Biochemist: A leucine near the start of a helix, with arginines and lysines around it, marks the site on our target, a cytochrome c domain-containing protein from Acidobacteriota.

The target sequence is: MRAAFTVLLCLVSMSIAQNYEYKPDPNWRAPDSAVSRPNPLASRPEATPGGKKLFLRNCVECHGQEGTGVVKKHAADLQLPAVQQQTDGILFWKITNGNPDRGMPSFSKLPDLQRWQIVLFLRTLPFQSSGSK

The starting minibinder, 70 residues long, is: QNSGIFLFFGEDMTKEEIIEAFKKFMNGLQKSEESTPEQLEQYLEFLKALSKLSEDEVDRAMEEAERAAA

This is the structural model for those sequences.
């Protein structure tokens, strides 16, 4: 009986890994040069509160105060692993260029350091795991 | 080079002068696609200086800098 229970737990784990995804636009893809680009503010947590302010001013209409995505706006849930597993460079590129045909505007008018601050804030959303702890 | 604009930062500047310097710095930052390491350090010094102001003053300064950049 315990062996059957253990097998069931393993199957449930595999099912959870397959059940849902934010479905990114396959044509909205950062170039290789952006993927590996480090956030220059990554070691400067004092910049994070400003990133929250920038997010609330620029992003909240579509993504909500907690970044879960407003359903009527068809905006991504930024708390999902599919988003949080993207590199800082990918997130920065996506904020910079947007995907205007799919409803995400470009934020290239914000200075680059402010776009990086928004990335800092995105990493504070739930489901973010710290590799240092 | 923008290194000279922070020479007397925090000692001889009023609150209004700090905000005005920040707006000028942000306007310069807006004109480049990528900040330099020097600009990054200058930005962090501004964030430190602005942190001594009230939340409303910081919010207004950030909004005014964004509007000037538009």
């Amino acid at each position: 009986m315990r062996a059957a229970f253990t097998v069931l737990l393993c199957l449930v784990s595999m099912s959870i890994a397959q059940n849902y995804e934010y479905k990114p636009d396959p044509n909205w893809r950062a170039p290789d040069s952006a993927v590996s680009r480090p956030n220059p503010l990554a070691s400067r947590p004092e910049a994070t509160p400003g990133g929250k302010k920038l997010f609330l001013r620029n992003c909240v209409e579509c993504h909500g105060q907690e970044g879960t995505g407003v359903v009527k706006k068809h905006a991504a849930d930024l708390q999902l692993p599919a988003v949080q597993q993207q590199t800082d460079g990918i997130l920065f590129w996506k904020i910079t260029n947007g995907n205007p045909d799919r409803g995400m505007p470009s934020f290239s008018k914000l200075p680059d350091l402010q776009r990086w601050q928004i990335v800092l804030f995105l990493r504070t959303l739930p489901f973010q795991s710290s590799g240092s702890k | 080079q923008n290194s000279g604009i922070f020479l007397f930062f925090g000692e001889d500047m009023t609150k209004e002068e700090i905000i005005e310097a920040f707006k000028k710095f942000m306007n310069g930052l807006q004109k480049s696609e990528e900040s330099t390491p020097e600009q990054l350090e200058q930005y962090l010094e501004f964030l430190k200086a602005l942190s001594k102001l009230s939340e409303d003053e910081v919010d207004r300064a950030m909004e005014e800098a964004e509007r000037a950049a538009a």

How do they meet?

Structural biologist: Every structure and outcome here is computed, and none is measured. That leucine, target Leu113, lies against binder Leu29, Ser35, Leu40 and Tyr43. The binder's third helix turns acidic side chains toward target Lys53 and Arg57.

Biochemist: Round 1 mutates the binder with Q30R, E63D and E66D. What happens?

Structural biologist: Gln30, in helix 1, hydrogen-bonds to the backbone of target Lys109. In helix 3, Glu63 and Glu66 rest against target Arg57, with Glu66 forming a salt bridge. The variant is predicted to bind better and becomes the best design so far. Arg30 meets target Pro111, both aspartates pair with Arg57, and binder Val58 and Met62 gain packing around target Lys53. Shorter acids may let helix 3 settle closer, though no mutation is isolated.

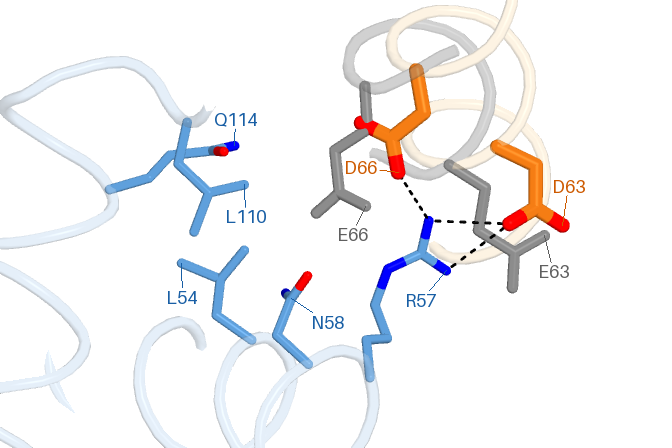
E63D and E66D near target Leu54 and Arg57, with old side chains gray, new ones orange and target residues blue. In every panel, a dashed line is a polar contact in that particular model; a bond that most other predictions lack is treated as absent in the text.

Biochemist: Building on that, what do G28E, R30Y and S51P do in round 2?

Structural biologist: Only Arg30 has a steady partner, target Pro111. Computed binding goes down sharply, and no reliable pose emerges. Proline may disrupt helix 2, since it cannot donate a backbone hydrogen bond.

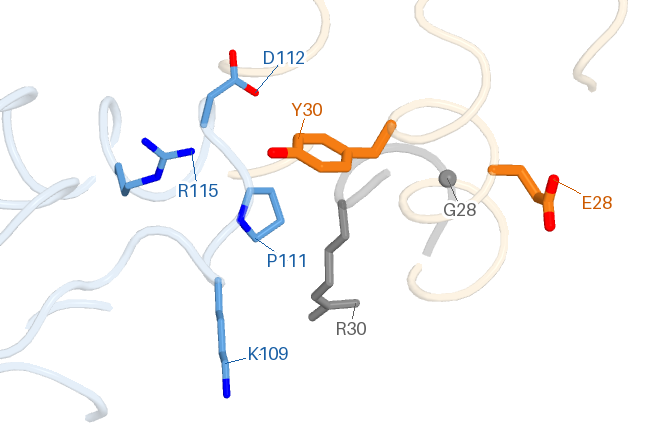
R30Y and G28E, overlaid on the earlier pose, with target Lys109, Pro111 and Asp112.

Biochemist: And round 3, with S35I, L40M and E41K?

Structural biologist: Loop residue Ser35 hydrogen-bonds to target Asp112. In helix 2, Leu40 covers target Pro40 and Leu113, and Glu41 pairs with target Arg44. The set is predicted to be strongly deleterious, leaving the binder's placement uncertain. Losing serine's hydroxyl and putting lysine beside arginine could both contribute.

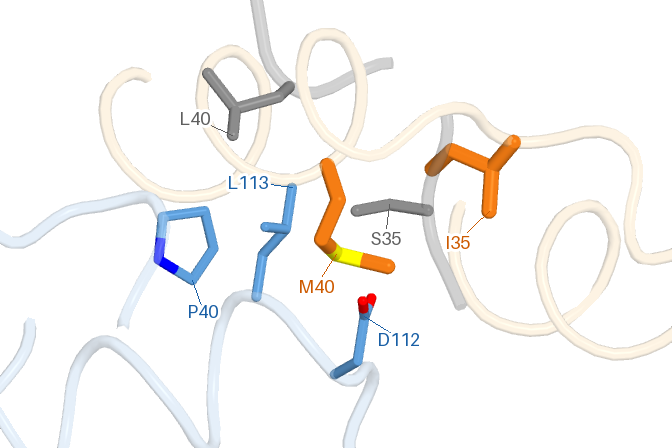
S35I and L40M on the earlier pose, beside target Pro40, Asp112 and Leu113.

Biochemist: How about R30Q, S35F and D59W in round 4?

Structural biologist: Arg30 touches target Pro111, Ser35 bonds to target Asp112, and Asp59 pairs with target Lys53. This design is predicted to bind far worse. The pose shifts, Gln30 has no steady partner, and binder Leu29 and Glu34 lose contacts. Both new rings find packing, but it apparently cannot replace the lost hydrogen bonds and salt bridges.

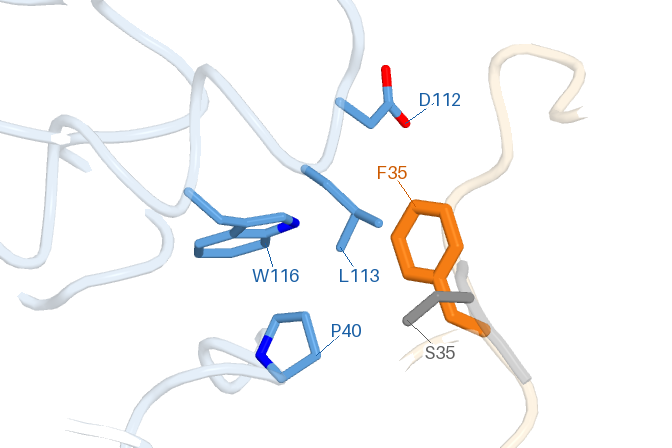
S35F near target Pro40, Asp112 and Leu113, with the old binder laid onto the new pose.

Biochemist: Round 5 brings E33S, L40D and A68R. What follows?

Structural biologist: Glu33 grazes target Asp112 and Arg115, Leu40 sits on target Pro40 and Leu113, and Ala68 has no regular contact. The combination is computed to be highly unfavorable. Asp40 hardly reaches the leucine's partners, and helix 3 loses packing. A carboxylate probably suits this nonpolar patch poorly.

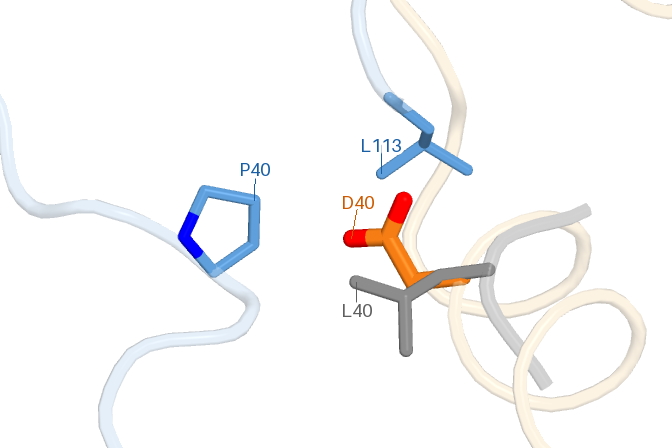
L40D beside target Pro40 and Leu113.

Biochemist: What about round 6, with R30Y, E34N and D59Q?

Structural biologist: Arg30 lies on target Pro111, while Glu34 and Asp59 form salt bridges with target Arg37 and Lys53, respectively. Computed binding goes down steeply, with no dependable pose. Neutralizing two acids plausibly weakens attraction to this basic surface.

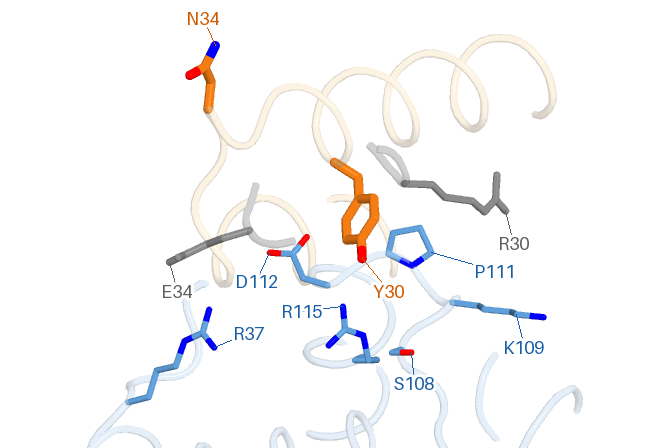
E34N and R30Y on the earlier pose, near target Arg37 and Pro111.

Biochemist: Round 7 combines L47F, D63E and D66L. How does it fare?

Structural biologist: Leu47 contacts target Ala47, and both aspartates engage target Arg57. The variant is predicted to bind much worse, and its position is unresolved. Phenylalanine may crowd the alanine, while Leu66 cannot form a salt bridge.

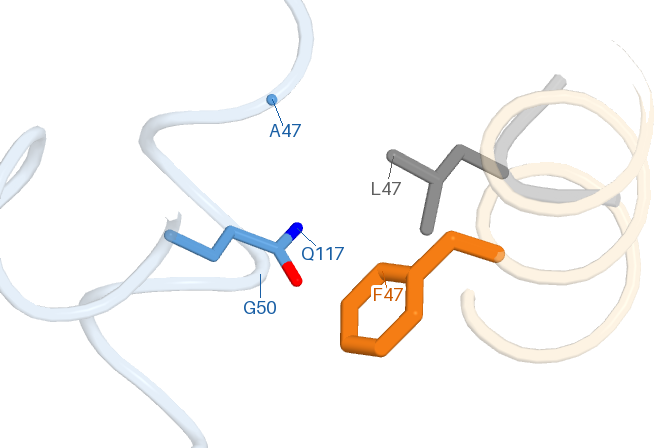
L47F with target Ala47, Gly50 and Gln117.

Biochemist: And L29I, R30L and L44V in round 8?

Structural biologist: Leu29 spans target Pro111 and Leu113, Arg30 shares that proline, and Leu44 leans on target Arg44. These mutations are predicted to be very deleterious. Ile29 and Leu30 touch the proline, but Ile29 misses Leu113. Val44 adds target Glu46, while helix 3 loses packing on target Lys53. Branching close to the backbone may shorten reach and strain these helices.

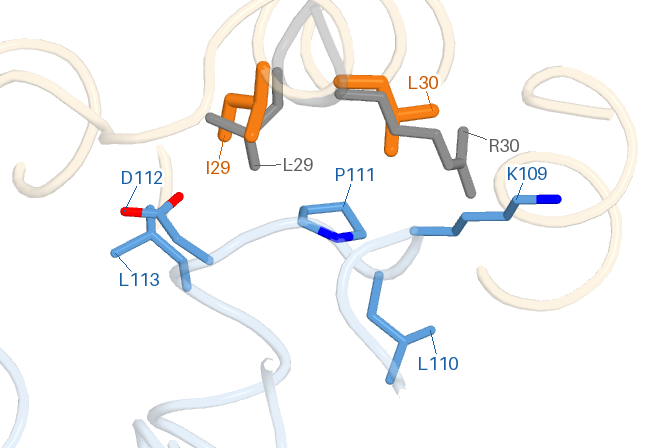
L29I and R30L near target Pro111 and Leu113.

Biochemist: What comes of round 9, with R30I, E55D and D59Q?

Structural biologist: Arg30 meets target Pro111, and Glu55 and Asp59 both pair with target Lys53. The result is computed to be strongly unfavorable, without a trustworthy pose. Shortening one acid and neutralizing the other could release the lysine.

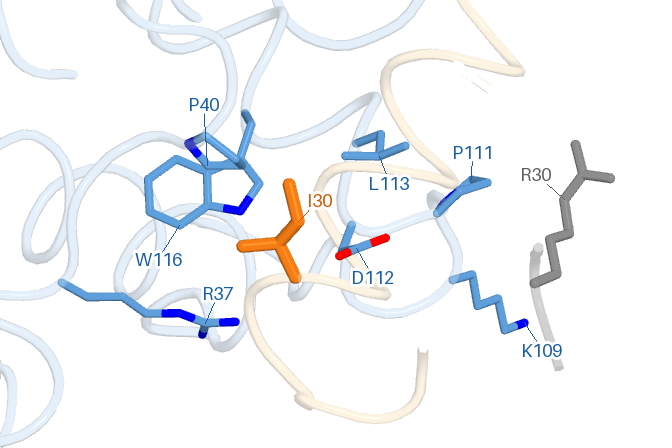
R30I on the earlier pose, with target Lys109, Pro111 and Asp112.

Biochemist: Round 10 has I19L, E33P and D63E. What changes?

Structural biologist: Ile19 has no steady target partner, Glu33 brushes target Asp112 and Arg115, and Asp63 pairs with target Arg57. Computed binding goes down. Pro33 stays peripheral, but Glu63 loses the salt bridge, and binder Val58 and Met62 lose packing. That reverses gains from round 1, suggesting the shorter acid fits better.

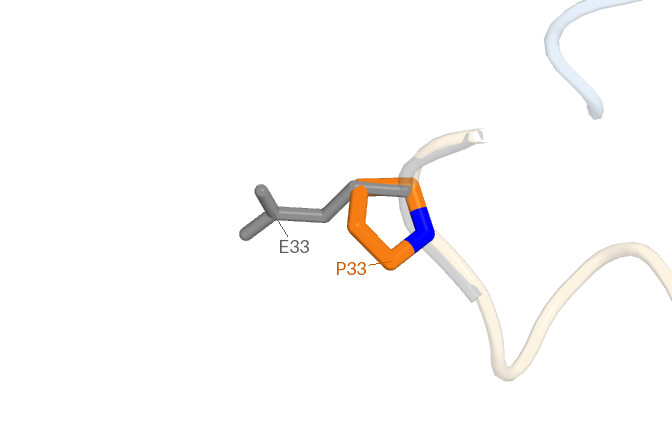
E33P, with no target residue close enough to draw.

Biochemist: How do R30F, L44W and V58Q do in round 11?

Structural biologist: The old side chains rest on target Pro111, Arg44 and Lys53, respectively. The set is predicted to be neutral, so round 1 still supplies the best design so far. Each replacement keeps its partner, and Trp44 also reaches target Glu46 and Ala47, while binder Met26 leaves the proline. These positions may tolerate variety, or gains and losses may cancel.

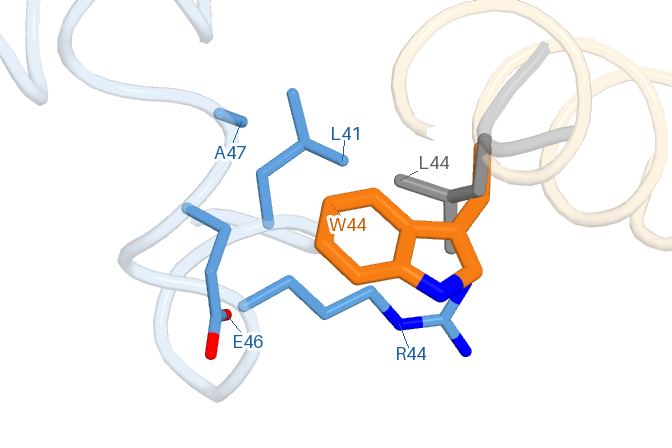
L44W among target Leu41, Arg44, Glu46 and Ala47.

Biochemist: And round 12, with E34G, L40D and L44K?

Structural biologist: Glu34 pairs with target Arg37, Leu40 covers target Pro40 and Leu113, and Leu44 touches target Arg44. This variant is predicted to bind far worse and cannot be placed reliably. Likely costs include a lost salt bridge, charge on a nonpolar patch and lysine facing arginine.

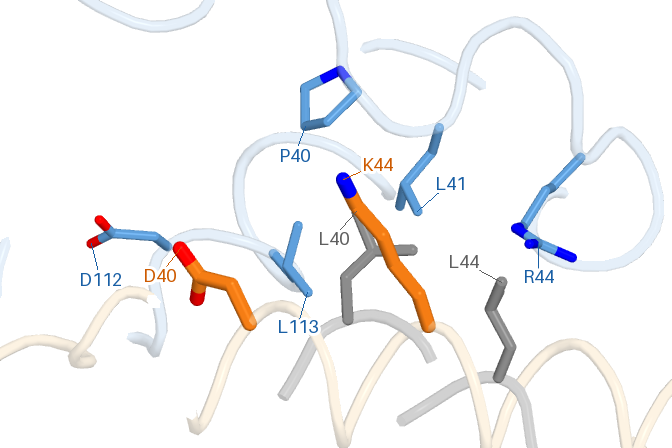
L44K and L40D near target Pro40, Arg44 and Leu113.

Biochemist: Round 13 makes L29A, E34I and M62D. What is the prediction?

Structural biologist: Leu29 contacts target Pro111 and Leu113, Glu34 engages target Arg37, and Met62 lies across target Lys53, Leu54 and Arg57. Together the mutations are computed to be very unfavorable. No clear pose remains, perhaps because helix 1, the loop and helix 3 all lose support at once.

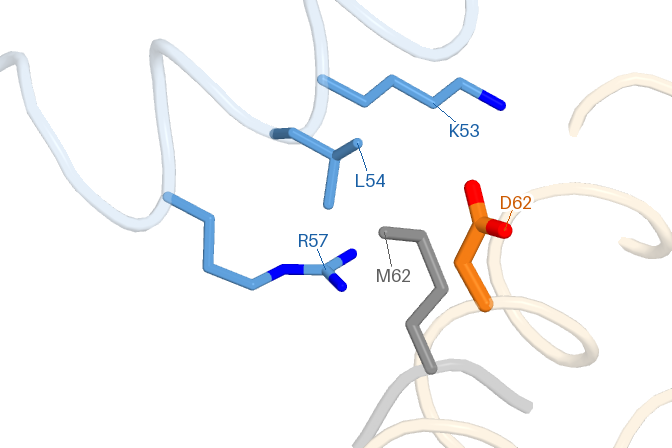
M62D beside target Lys53, Leu54 and Arg57.

Biochemist: What of L40D, L44K and D63E in round 14?

Structural biologist: The leucines cover target Pro40, Leu113 and Arg44, while Asp63 pairs with target Arg57. Computed binding goes down greatly, and the arrangement is uncertain. Charging the nonpolar face of helix 2 is a plausible cause, though the longer acid may contribute.

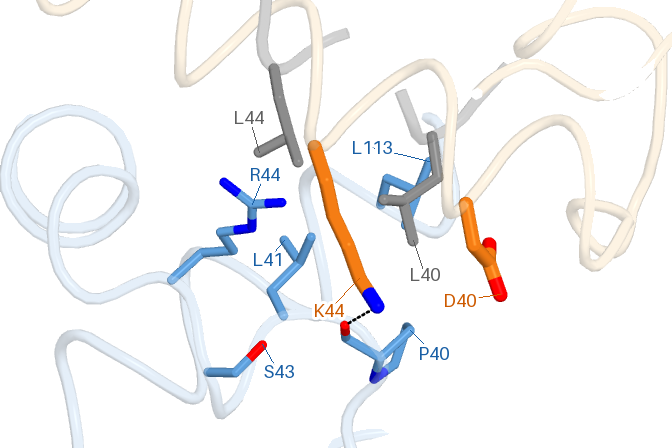
L44K and L40D with target Pro40, Leu41, Arg44 and Leu113.

Biochemist: Round 15 introduces E33M, E34D and Q39N. What happens?

Structural biologist: Glu34 bridges to target Arg37, whereas Glu33 and Gln39 only skim the target. The set is predicted to be strongly deleterious. Met33 and Asn39 remain marginal, but Asp34 loses the bridge and sits near the like charge of target Asp112. Glutamate's extra reach seems useful here.

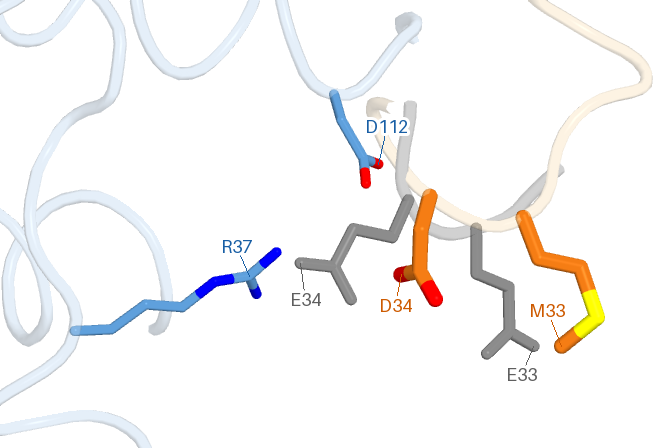
E34D and E33M near target Arg37 and Asp112.

Biochemist: And I19L, G28E and A65V in round 16?

Structural biologist: None of the old residues, in helices 1 and 3, contacts the target steadily. The variant is predicted to bind better and is carried forward as the best design so far. The replacements have no steady partners either, so contacts don't explain the gain. Replacing glycine might stabilize helix 1, but no single mutation can take credit.

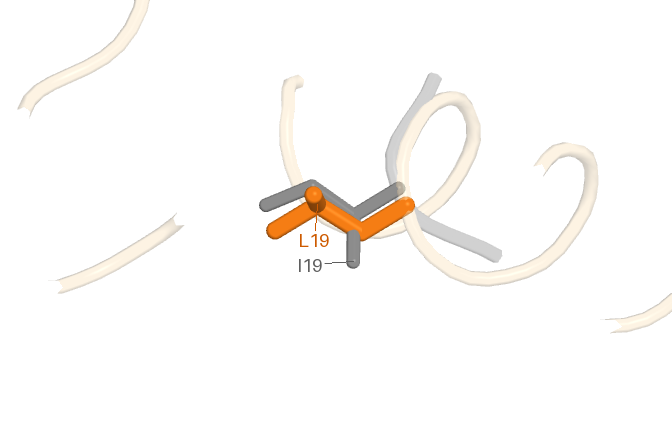
I19L, with no target residue near enough to show.

Biochemist: From that design, what do S35W, L40Y and Y43S do in round 17?

Structural biologist: All three old residues touch target Leu113, while Ser35 and Tyr43 hydrogen-bond to target Asp112 and Gln117, respectively. The change is computed to be highly unfavorable, with no convincing pose. The bulky rings may crowd the leucine, while Ser43 probably leaves a gap.

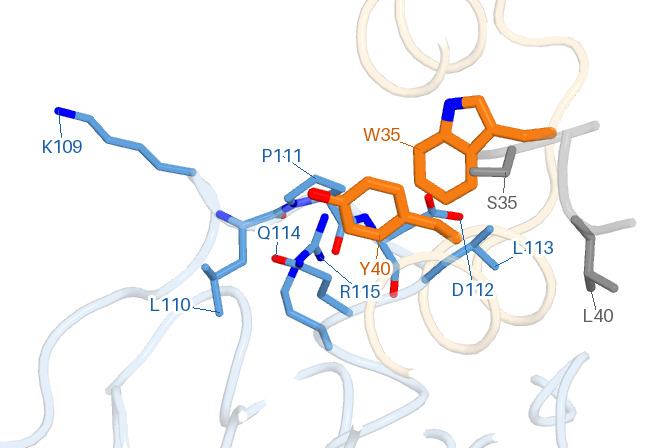
S35W and L40Y on the earlier pose, near target Pro111, Asp112 and Leu113.

Biochemist: How about round 18, with E34Q, E41Y and D66V?

Structural biologist: Those acids pair with target Arg37, Arg44 and Arg57, respectively. Computed binding goes down sharply. Gln34 makes only glancing contact, and Tyr41 and Val66 have no steady partners. Binder Asp59 picks up Arg57, apparently too little to offset the missing salt bridges.

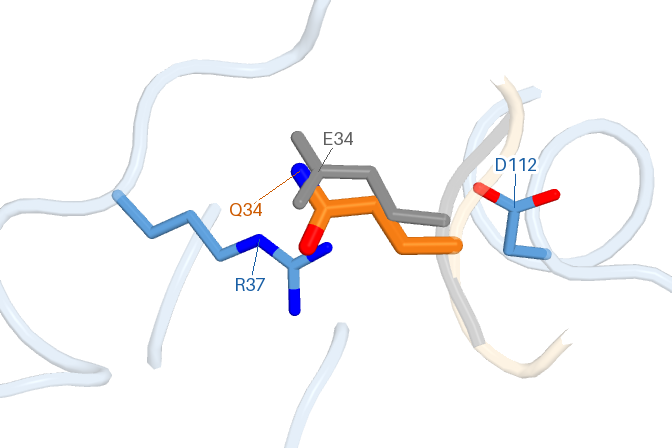
E34Q beside target Arg37 and Asp112.

Biochemist: Round 19 has L29F, E33I and A69Q. How does it fare?

Structural biologist: Leu29 rests on target Pro111 and Leu113, while Glu33 and Ala69 just graze the target. The design is predicted to bind much worse. Phe29 keeps both partners, Ile33 stays marginal, Gln69 has no steady contact, and binder Leu40 loses target Pro40. The ring might displace its neighbors, but the contacts hardly explain so large a drop.

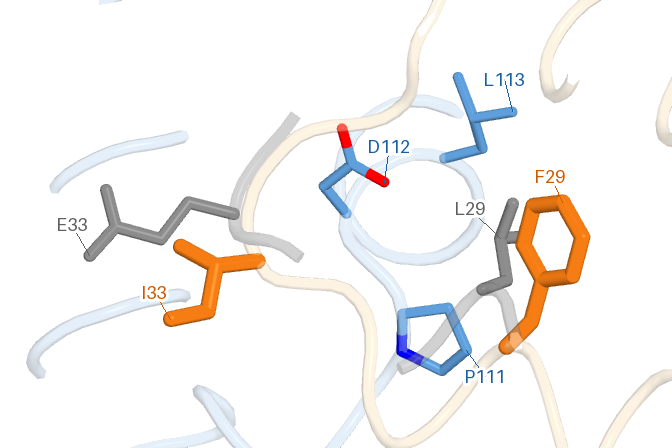
L29F and E33I with target Pro111, Asp112 and Leu113.

Biochemist: Which design is best overall?

Structural biologist: The one from round 16, carrying I19L, G28E, Q30R, E63D, A65V and E66D. It is predicted to bind far better than the start, with a confidently modelled interface.

Its sequence is: QNSGIFLFFGEDMTKEEILEAFKKFMNELRKSEESTPEQLEQYLEFLKALSKLSEDEVDRAMDEVDRAAA

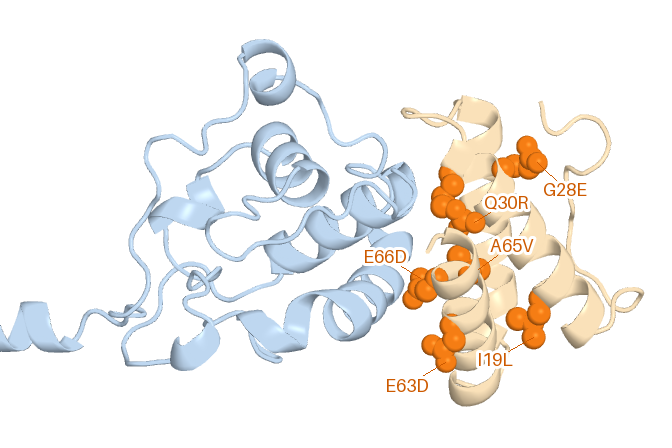
The final complex, with the target pale blue, the binder pale orange and side chains that differ from the start as orange spheres.

Biochemist: So what does this target want from a binder?

Structural biologist: The predictions favor a nonpolar center bordered by acids, though grouped mutations make individual preferences tentative. Binder Met26, Leu29, Leu40 and Tyr43 cover the patch around target Pro111 and Leu113, with Leu44 and Leu47 extending the packing. Small, polar Ser35 hydrogen-bonds to target Asp112, as Tyr43 does to target Gln117.

Around that center, binder Glu34 pairs with target Arg37, Glu41 with target Arg44, Glu55 and Asp59 with target Lys53, and Asp63 and Asp66 with target Arg57, which binder Met62 also contacts. Length appears to matter, with glutamate favored at binder position 34 and aspartate at 63. Binder positions 30 and 44 accept aromatic rings in at least one combination. The predictions argue against removing those acids, enlarging Ser35, reshaping Leu29 or putting charge in place of Leu40 and Leu44.